Interviewer: The target is a YlxR family protein from Cyanophyceae: MKPQHRRCLSCRKVAPKNEFWRIVRVYPSRQIQLDQGMGRSAYLCPQASCLQAARQKNRLGRALKAPVPDAVYEQLLARLVHSV

The starting antibody Fv, numbered sequentially along each chain, is: VH: QVQLQQSDAELVKPGASVKISCKASGYDIIYQSIHWAKQKPEQGLEWIGYISTYYGKIKYNEKFKGKATLTADKSSSTAYMQLNSLTSEDSAVYFCKRFFTDHWGQGTTLTVSS VL: DIQMTQSPASLSVSVGETVTITCRASENIHNVLAWYQQKQGKSPQLLVYAANHLNDGVPSRFSGSGSGTQYSLKINSLQSEDFGSYYCQHEGPLSHTFGGGTRLEIK

Predicted complex (target, then binder):
């Protein structure tokens, strides 16, 4: 994979990392947060289909090797609905 | 493999209160947002509200404010819905559901009868 | 709040027919729409998520379509096990709304 490129967990699209949402399990607290932080990360296209597929198959939990609070999905969903 | 287990059916008198439980297994309830819905016999589903223990958020459908009270107990991984001042209009099946998933509780039938 | 208007309310059809159920949202819901099947006495079961993505284990005769404010569920070559009730749902961050439901009955 090219440098600074990442792959969406759901649709497997490869693109520059700034085209994706980044979900981070922060080191060392292991808390889950969006966009910033140091630690294990996963990437999703900013689309309803990619978000819901990740939810249905627990892809974030598996990729981050940690429980992902439902509030994380609520926050990402808010980005979709309020995006103009 | 069942992740949301609800309490048994209830038969109660008008004016009473009832507390329906929804026990989460597989995931700790602190990570879940639990939604509640009402379904009268042969009718559609109506959203009541949700509770998220992670941020301490609770939101109600305006129609159910004062009727329903949502709580959760982190130590038992159980969400609760209390219904107050019961009338025959409260007779229904009540479901709990985890936010943004296909996982539903099995439903709790409430019958309000004099 | 977002209103979901589902039609038809009931439908009497024969095995082998093709059925279309529609939901209209009062505003753009950005494909955040699910379709559920509910058998009598059971909890709802997810058929379609994100408007047009078939849930695992759901037969390919089911399909979802639509965008914006208008969405549809289509059942091709209806089977005897497909009779029951169907609901659309918008499960957004600020509002949660079910369609009024469609009862699909055998003719």
């Amino acid at each position: 994979m090219k440098p600074q490129h990442r792959r969406c967990l759901s649709c497997r699209k490869v693109a520059p990392k700034n085209e994706f949402w980044r979900i981070v399990r922060v080191y060392p607290s292991r808390q889950i947060q969006l966009d910033q932080g140091m630690g294990r990360s996963a990437y999703l296209c900013p689309q309803a289909s990619c978000l819901q597929a990740a939810r249905q198959k627990n892809r974030l939990g598996r990729a981050l090797k940690a429980p992902v609070p439902d509030a994380v999905y609520e926050q990402l969903l808010a980005r979709l609905v309020h995006s103009v | 493999q069942v992740q949301l287990q609800q309490s048994d059916a209830e038969l109660v008198k008008p004016g009473a209160s009832v507390k329906i439980s929804c026990k989460a297994s597989g995931y700790d309830i602190i990570y879940q947002s639990i939604h509640w819905a009402k379904q009268k016999p042969e009718q559609g589903l109506e959203w009541i509200g949700y509770i998220s223990t992670y941020y301490g958020k609770i939101k109600y459908n305006e129609k159910f404010k004062g009727k329903a009270t949502l709580t959760a107990d982190k130590s038992s991984s159980t969400a609760y819905m209390q219904l107050n001042s019961l009338t025959s209009e409260d007779s229904a099946v009540y479901f709990c559901k985890r936010f943004f998933t296909d996982h539903w509780g099995q439903g709790t039938t409430l019958t309000v009868s004099s | 709040d977002i209103q979901m208007t589902q039609s038809p309310a009931s439908l009497s059809v024969s095995v082998g027919e093709t059925v279309t159920i529609t939901c209209r949202a009062s505003e753009n819901i950005h494909n955040v729409l699910a379709w559920y099947q509910q058998k009598q006495g059971k909890s709802p079961q997810l058929l379609v998520y994100a408007a047009n993505h078939l849930n695992d284990g759901v037969p390919s005769r089911f399909s979802g379509s639509g965008s914006g404010t208008q969405y549809s569920l289509k059942i091709n070559s209806l089977q005897s096990e497909d009779f029951g009730s169907y609901y659309c749902q918008h499960e957004g961050p600020l509002s949660h709304t079910f369609g009024g439901g469609t009862r699909l009955e055998i003719k």

How does it sit?

Designer: All structures and binding effects here are computed, not measured. Residues marked VH or VL are the antibody's, and unmarked ones are the target's. CDR-H3 lies against two helical stretches: VH Arg98 forms a salt bridge with Asp70, VH Phe99 touches Tyr73 and Glu74, and VH Phe100 meets Leu51, Gln52, Arg55 and Leu77. VH Tyr31 rests on Pro67 and Pro69. VL Tyr49 covers Gln52, Ala53 and Gln56, while VL Pro93 sits against Leu77, Ala78 and Val81.

Interviewer: What happens with VL histidine 30 to glutamine and VL glutamate 91 to leucine?

Designer: The variant is predicted to bind worse than the start, which remains the incumbent. In CDR-L1, VL His30 lies against Val81 and hydrogen-bonds to its backbone; glutamine bonds to the Leu80 backbone but loses the packing. VL Leu91 only grazes the target, so it probably offers little compensation.

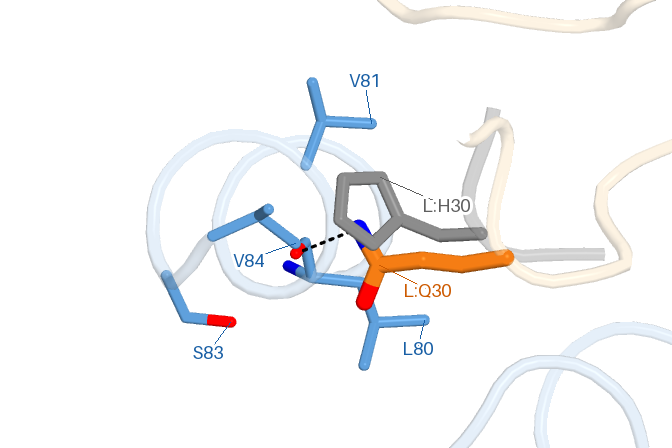
VL histidine 30 to glutamine near Leu80 and Val81, with the old side chain gray, the new one orange and the target blue. In every panel, a dashed line is a polar contact in that particular model; the discussion ignores those that don't recur across predictions.

Interviewer: And VH tyrosine 55 to isoleucine with VH phenylalanine 99 to asparagine?

Designer: The pair is predicted to be tolerated, with no gain over the incumbent. VH Ile55 gives up the tyrosine's hydrogen bond to Gln75, and VH Asn99 loses the ring's contacts with Tyr73 and Glu74. Why these losses cost so little is unclear.

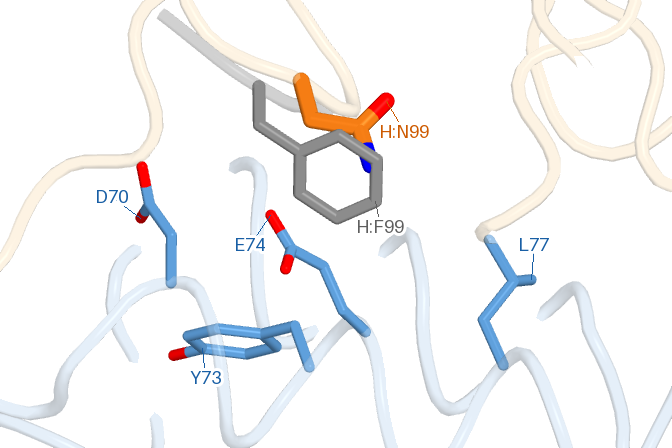
VH phenylalanine 99 to asparagine, with Asp70, Tyr73, Glu74 and Leu77.

Interviewer: What about VH tyrosine 27 to arginine and VH tyrosine 31 to phenylalanine, both in CDR-H1?

Designer: Predicted affinity is about the same, and the incumbent stays. VH Phe31 keeps both proline contacts and the backbone bond to Asp70, suggesting that the hydroxyl is dispensable. VH Arg27 just brushes Asn58, where tyrosine has no stable contact.

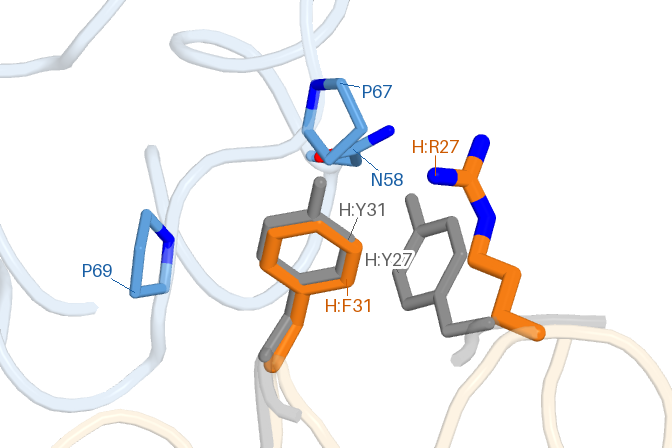
VH tyrosine 31 to phenylalanine and VH tyrosine 27 to arginine, with Asn58, Pro67 and Pro69.

Interviewer: How do VH phenylalanine 100 to leucine and VL histidine 30 to lysine fare?

Designer: This is expected to be a stronger binder, and it becomes the incumbent. VH Leu100 lets go of Leu51 but keeps Gln52, Arg55 and Leu77, adding a backbone hydrogen bond to Gln56. VL Lys30 trades Val81 for a bond to the Ser83 backbone. A smaller hydrophobe may settle better between the helices, or lysine's reach may help; the two cannot be separated.

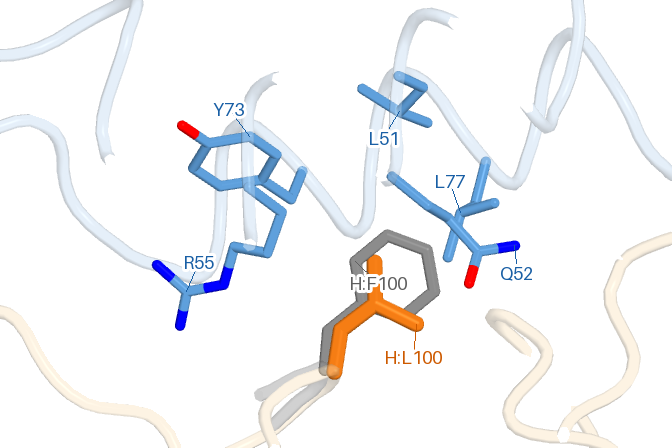
VH phenylalanine 100 to leucine among Leu51, Gln52, Arg55, Tyr73 and Leu77.

Interviewer: On that background, what of VH serine 33 to leucine and VH threonine 101 to isoleucine?

Designer: Predicted binding hardly moves, so neither is kept. VH Leu33 replaces a hydrogen bond to Glu74 with packing against Asp70 and Glu74, while VH Ile101 extends its contact from Arg55 to Gln56. VH Tyr50 and VH Lys57 now engage Glu74, perhaps making up for the serine.

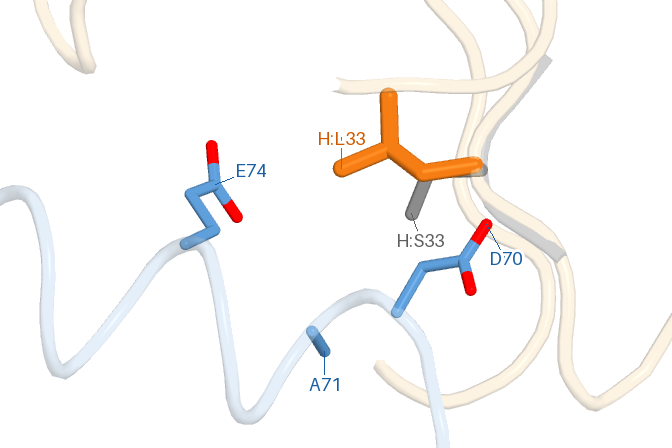
VH serine 33 to leucine beside Asp70, Ala71 and Glu74.

Interviewer: What comes of VL tyrosine 49 to threonine with VL proline 93 to leucine?

Designer: They are predicted to weaken binding and are dropped. At this framework position, VL Thr49 hydrogen-bonds to Gln52 but cannot span Ala53 and Gln56 as the ring does. In CDR-L3, VL Leu93 shifts from Leu77 and Val81 toward Glu74 and Gln75, a more polar setting that probably suits it less.

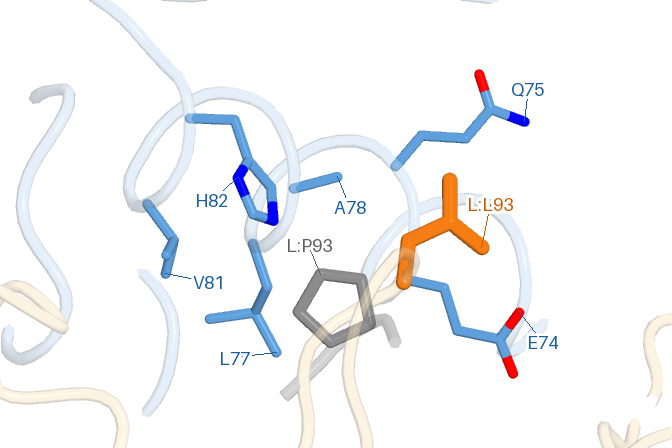
VL proline 93 to leucine, with Glu74, Gln75, Leu77, Ala78 and Val81.

Interviewer: Within CDR-H3, what about VH arginine 98 to lysine and VH leucine 100 to glutamine?

Designer: Predicted affinity decreases, so the incumbent holds. VH Lys98 preserves the salt bridge to Asp70 without arginine's packing there. VH Gln100 retains only Arg55, losing Gln52, Leu77 and the bond to Gln56. A polar amide is plausibly a poor partner for Leu77, though either mutation could be responsible.

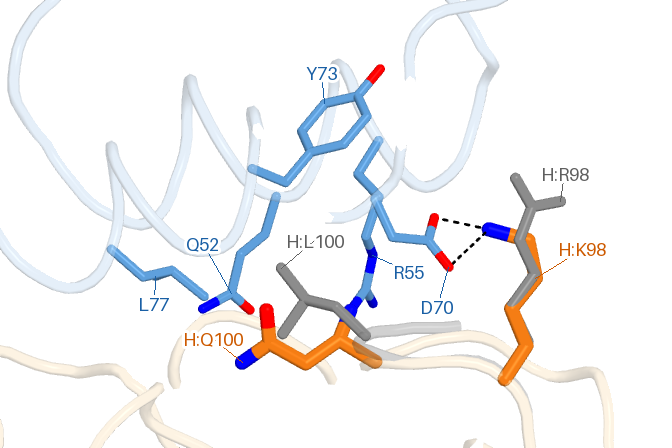
VH leucine 100 to glutamine and VH arginine 98 to lysine, with Gln52, Arg55, Asp70 and Leu77.

Interviewer: And VH tyrosine 55 to serine with VL isoleucine 29 to tryptophan?

Designer: Both together are predicted to be tolerated, and the incumbent is unchanged. VH Ser55 loses the Gln75 bond and scarcely reaches Ala71, while neither residue at VL 29 engages the target. As with isoleucine, replacing VH Tyr55 seems to cost little in this pose.

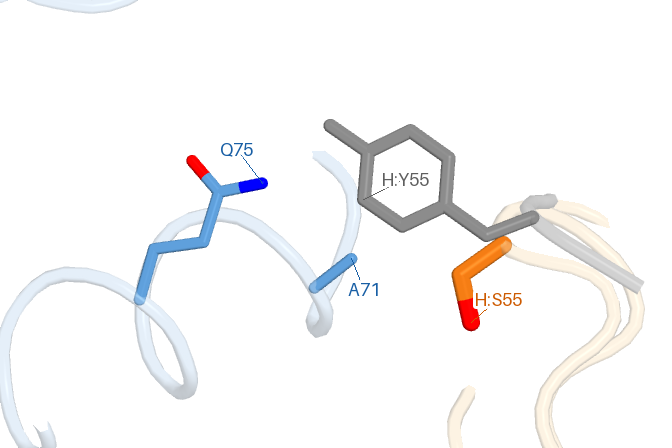
VH tyrosine 55 to serine near Ala71 and Gln75.

Interviewer: What is the effect of VH arginine 98 to isoleucine and VL alanine 50 to isoleucine?

Designer: The variant is predicted to bind far worse and is set aside. VH Ile98 has no charge to pair with Asp70, so the salt bridge disappears. In CDR-L2, VL Ile50 adds Ala48 to alanine's contacts with Ser49 and Gln52, but VL Tyr49 loses Gln56. Lost charge pairing and crowding against the helix are both plausible causes.

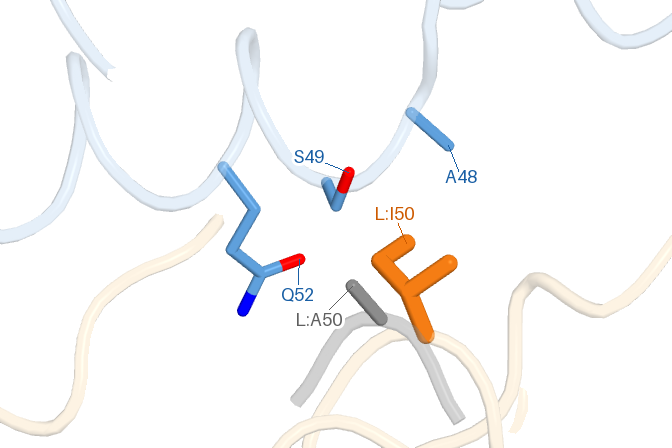
VL alanine 50 to isoleucine against Ala48, Ser49 and Gln52.

Interviewer: How about VH tyrosine 27 to glutamine and VL tyrosine 49 to aspartate?

Designer: That is expected to be a weaker binder, leaving the incumbent in place. VH Tyr27 hydrogen-bonds to the Val68 backbone in the incumbent, and glutamine does not. VL Asp49 loses all the ring's contacts, while VL Ala50 and VL His53 come away from Ser49. Together with the threonine variant, this suggests the helix favors a broad side chain at VL 49.

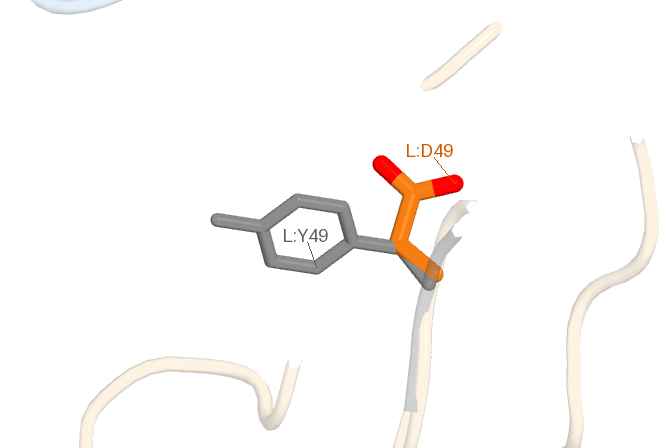
VL tyrosine 49 to aspartate, with the old binder laid onto the new pose and no target residue close enough to draw.

Interviewer: What do VH serine 52 to histidine and VL histidine 53 to glutamate do?

Designer: They are predicted to strengthen binding, giving a new incumbent. In CDR-H2, VH Ser52 hardly reaches Ala71, whereas histidine lies against it and hydrogen-bonds to Glu74, a bond VH Ser33 relinquishes. VL Glu53 keeps the contact with Ser49. The longer reach at VH 52 is the more visible change, but it is not tested alone.

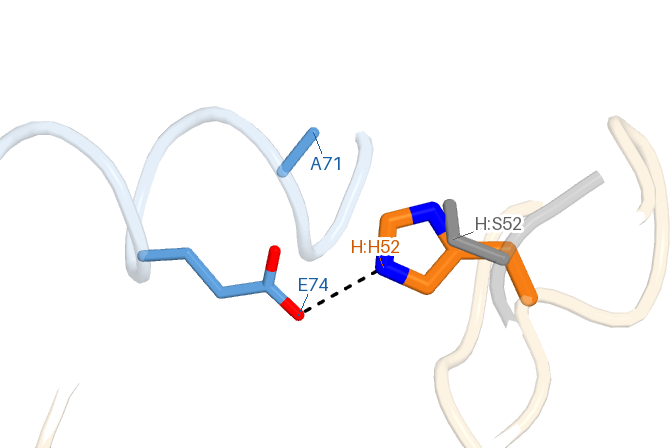
VH serine 52 to histidine beside Ala71 and Glu74.

Interviewer: From there, what about VH threonine 101 to glycine and VL serine 95 to proline?

Designer: The combination is predicted to be damaging and is not kept. VH Gly101 gains a backbone bond to Gln56 but has no side chain to rest on Arg55, and VH Tyr31 loses Pro69 and Asp70. VL 95 makes no stable contact either way. Glycine and proline both alter backbone freedom, so loop shape may be involved.

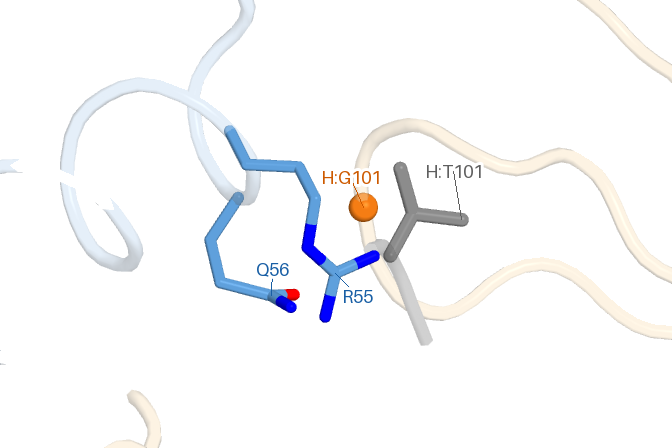
VH threonine 101 to glycine near Arg55 and Gln56, with the old binder laid onto the new pose.

Interviewer: And VH threonine 53 to alanine with VL asparagine 55 to alanine?

Designer: Predicted affinity is essentially level, so the incumbent stands. Neither position holds the target before or after. Contacts around Asp70 rearrange, with VH Tyr31 losing its bond and VH Tyr50 moving in, apparently an even exchange.

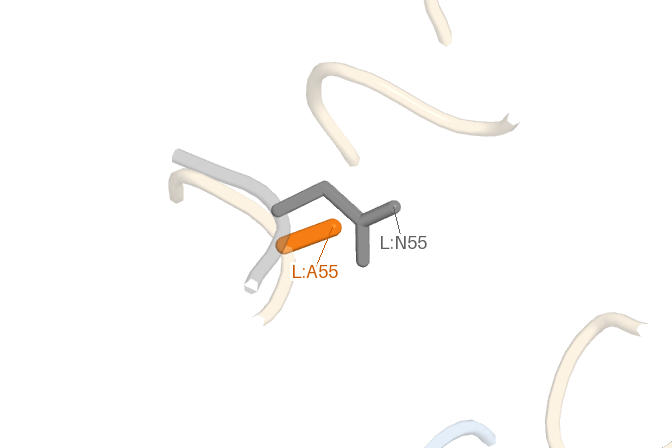
VL asparagine 55 to alanine, with no target residue near enough to draw.

Interviewer: What happens with VH lysine 57 to glutamate and VL asparagine 31 to aspartate?

Designer: Predicted affinity increases, and this becomes the incumbent. VH Lys57 only skims Glu74, but glutamate lies against Pro69 and Asp70 and hydrogen-bonds to the backbone of Asp70 and Ala71. Exposed amides at the start of a helix suit a carboxylate, which may outweigh repulsion from Asp70. VH Ser33 and VH His35 also bond to Asp70. VL Asp31 remains peripheral, though a contribution cannot be excluded.

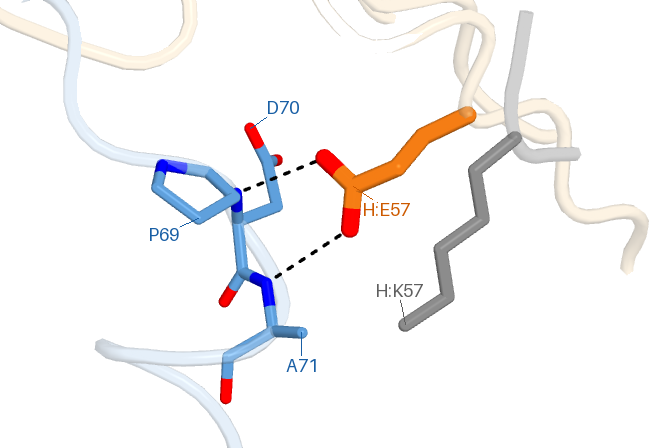
VH lysine 57 to glutamate with Pro69, Asp70 and Ala71, the old binder laid onto the new pose.

Interviewer: What of VH phenylalanine 99 to arginine and VL lysine 30 to threonine?

Designer: This is expected to be a much weaker binder, and both are discarded. VH Arg99 keeps Tyr73 but loses its hold on Arg55 and Asp70, bringing positive charge close to Arg55. Since the earlier asparagine variant is tolerated, charge may matter more than losing the ring. The shorter VL Thr30 holds Leu80 but misses Val81 and Ser83.

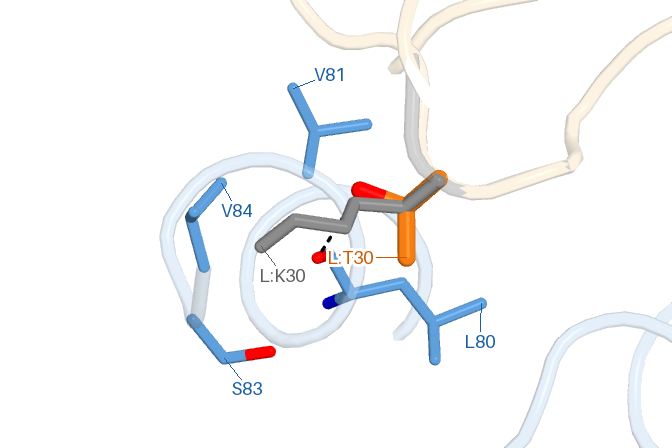
VL lysine 30 to threonine near Leu80, Val81, Ser83 and Val84.

Interviewer: And VH histidine 35 to lysine with VL proline 93 to asparagine?

Designer: Predicted affinity decreases sharply, so the incumbent remains. VH Lys35 loses histidine's bond to Asp70 and places another positive charge near Arg55. Polar VL Asn93 abandons the hydrophobic patch of Leu77, Ala78 and Val81. Either could account for the drop.

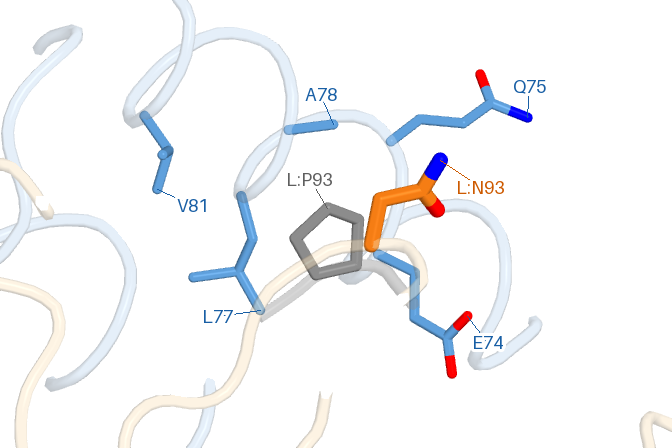
VL proline 93 to asparagine, with Glu74, Leu77, Ala78 and Val81.

Interviewer: How do VL valine 32 to isoleucine and VL proline 93 to leucine fare?

Designer: The variant is predicted to bind worse and is not adopted. VL Ile32 keeps Leu77 and adds Leu80, but VL Leu93 again slips off Leu77 and Val81 toward Glu74. Hydrophobicity alone seems insufficient at VL 93; proline's compact, rigid ring may be what fits.

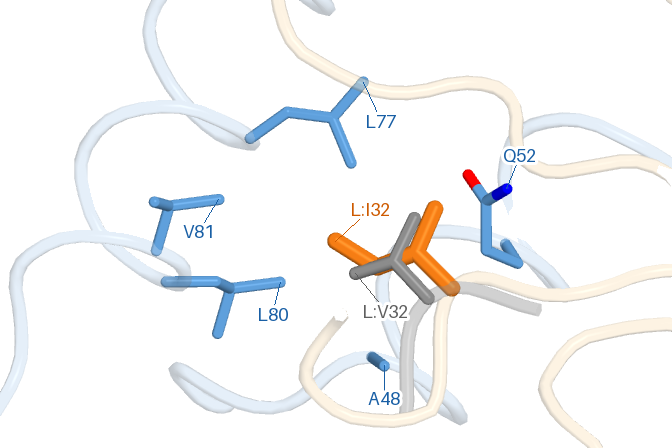
VL valine 32 to isoleucine, with Leu77, Leu80 and Val81.

Interviewer: Which design is best overall?

Designer: The incumbent, carrying VH His52, VH Glu57, VH Leu100, VL Lys30, VL Asp31 and VL Glu53. It is predicted to bind far better than the start, with a confidently modelled interface: VH: QVQLQQSDAELVKPGASVKISCKASGYDIIYQSIHWAKQKPEQGLEWIGYIHTYYGEIKYNEKFKGKATLTADKSSSTAYMQLNSLTSEDSAVYFCKRFLTDHWGQGTTLTVSS VL: DIQMTQSPASLSVSVGETVTITCRASENIKDVLAWYQQKQGKSPQLLVYAANELNDGVPSRFSGSGSGTQYSLKINSLQSEDFGSYYCQHEGPLSHTFGGGTRLEIK

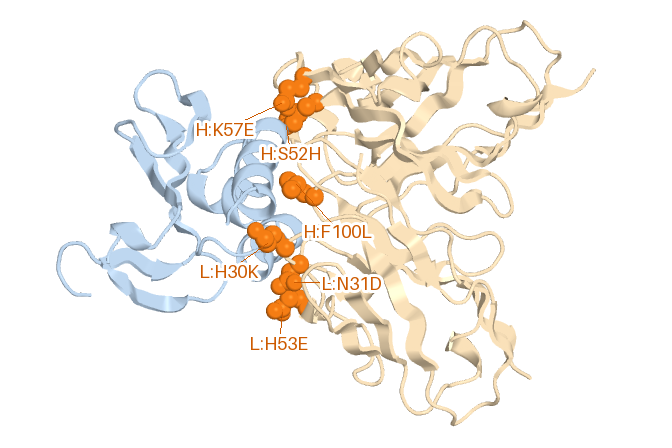
The whole final complex, with the target pale blue, the binder pale orange and the side chains that differ from the start as orange spheres.

Interviewer: So what does this target want from a binder?

Designer: With mutations always paired, these are inferences. Around Val68 to Ala71, the predictions favor hydrogen-bonding partners: histidine at VH 52 and glutamate at VH 57 for the backbone, with VH Ser33 and VH His35 for the Asp70 side chain. Near Arg55 and Tyr73, they favor leucine at VH 100 and an uncharged residue at VH 99, with VL Glu91 pairing with Arg55. On VL, they favor a broad ring at 49, small alanine at 50, proline at 93 against the hydrophobic patch, and a long lysine at 30 reaching Ser83.

They disfavor added positive charge beside Arg55, a polar residue at VH 100, and shrinking VL Tyr49 or VH Thr101. Both variants replacing VH Arg98 are also predicted to bind worse, although its salt bridge is absent from the final model.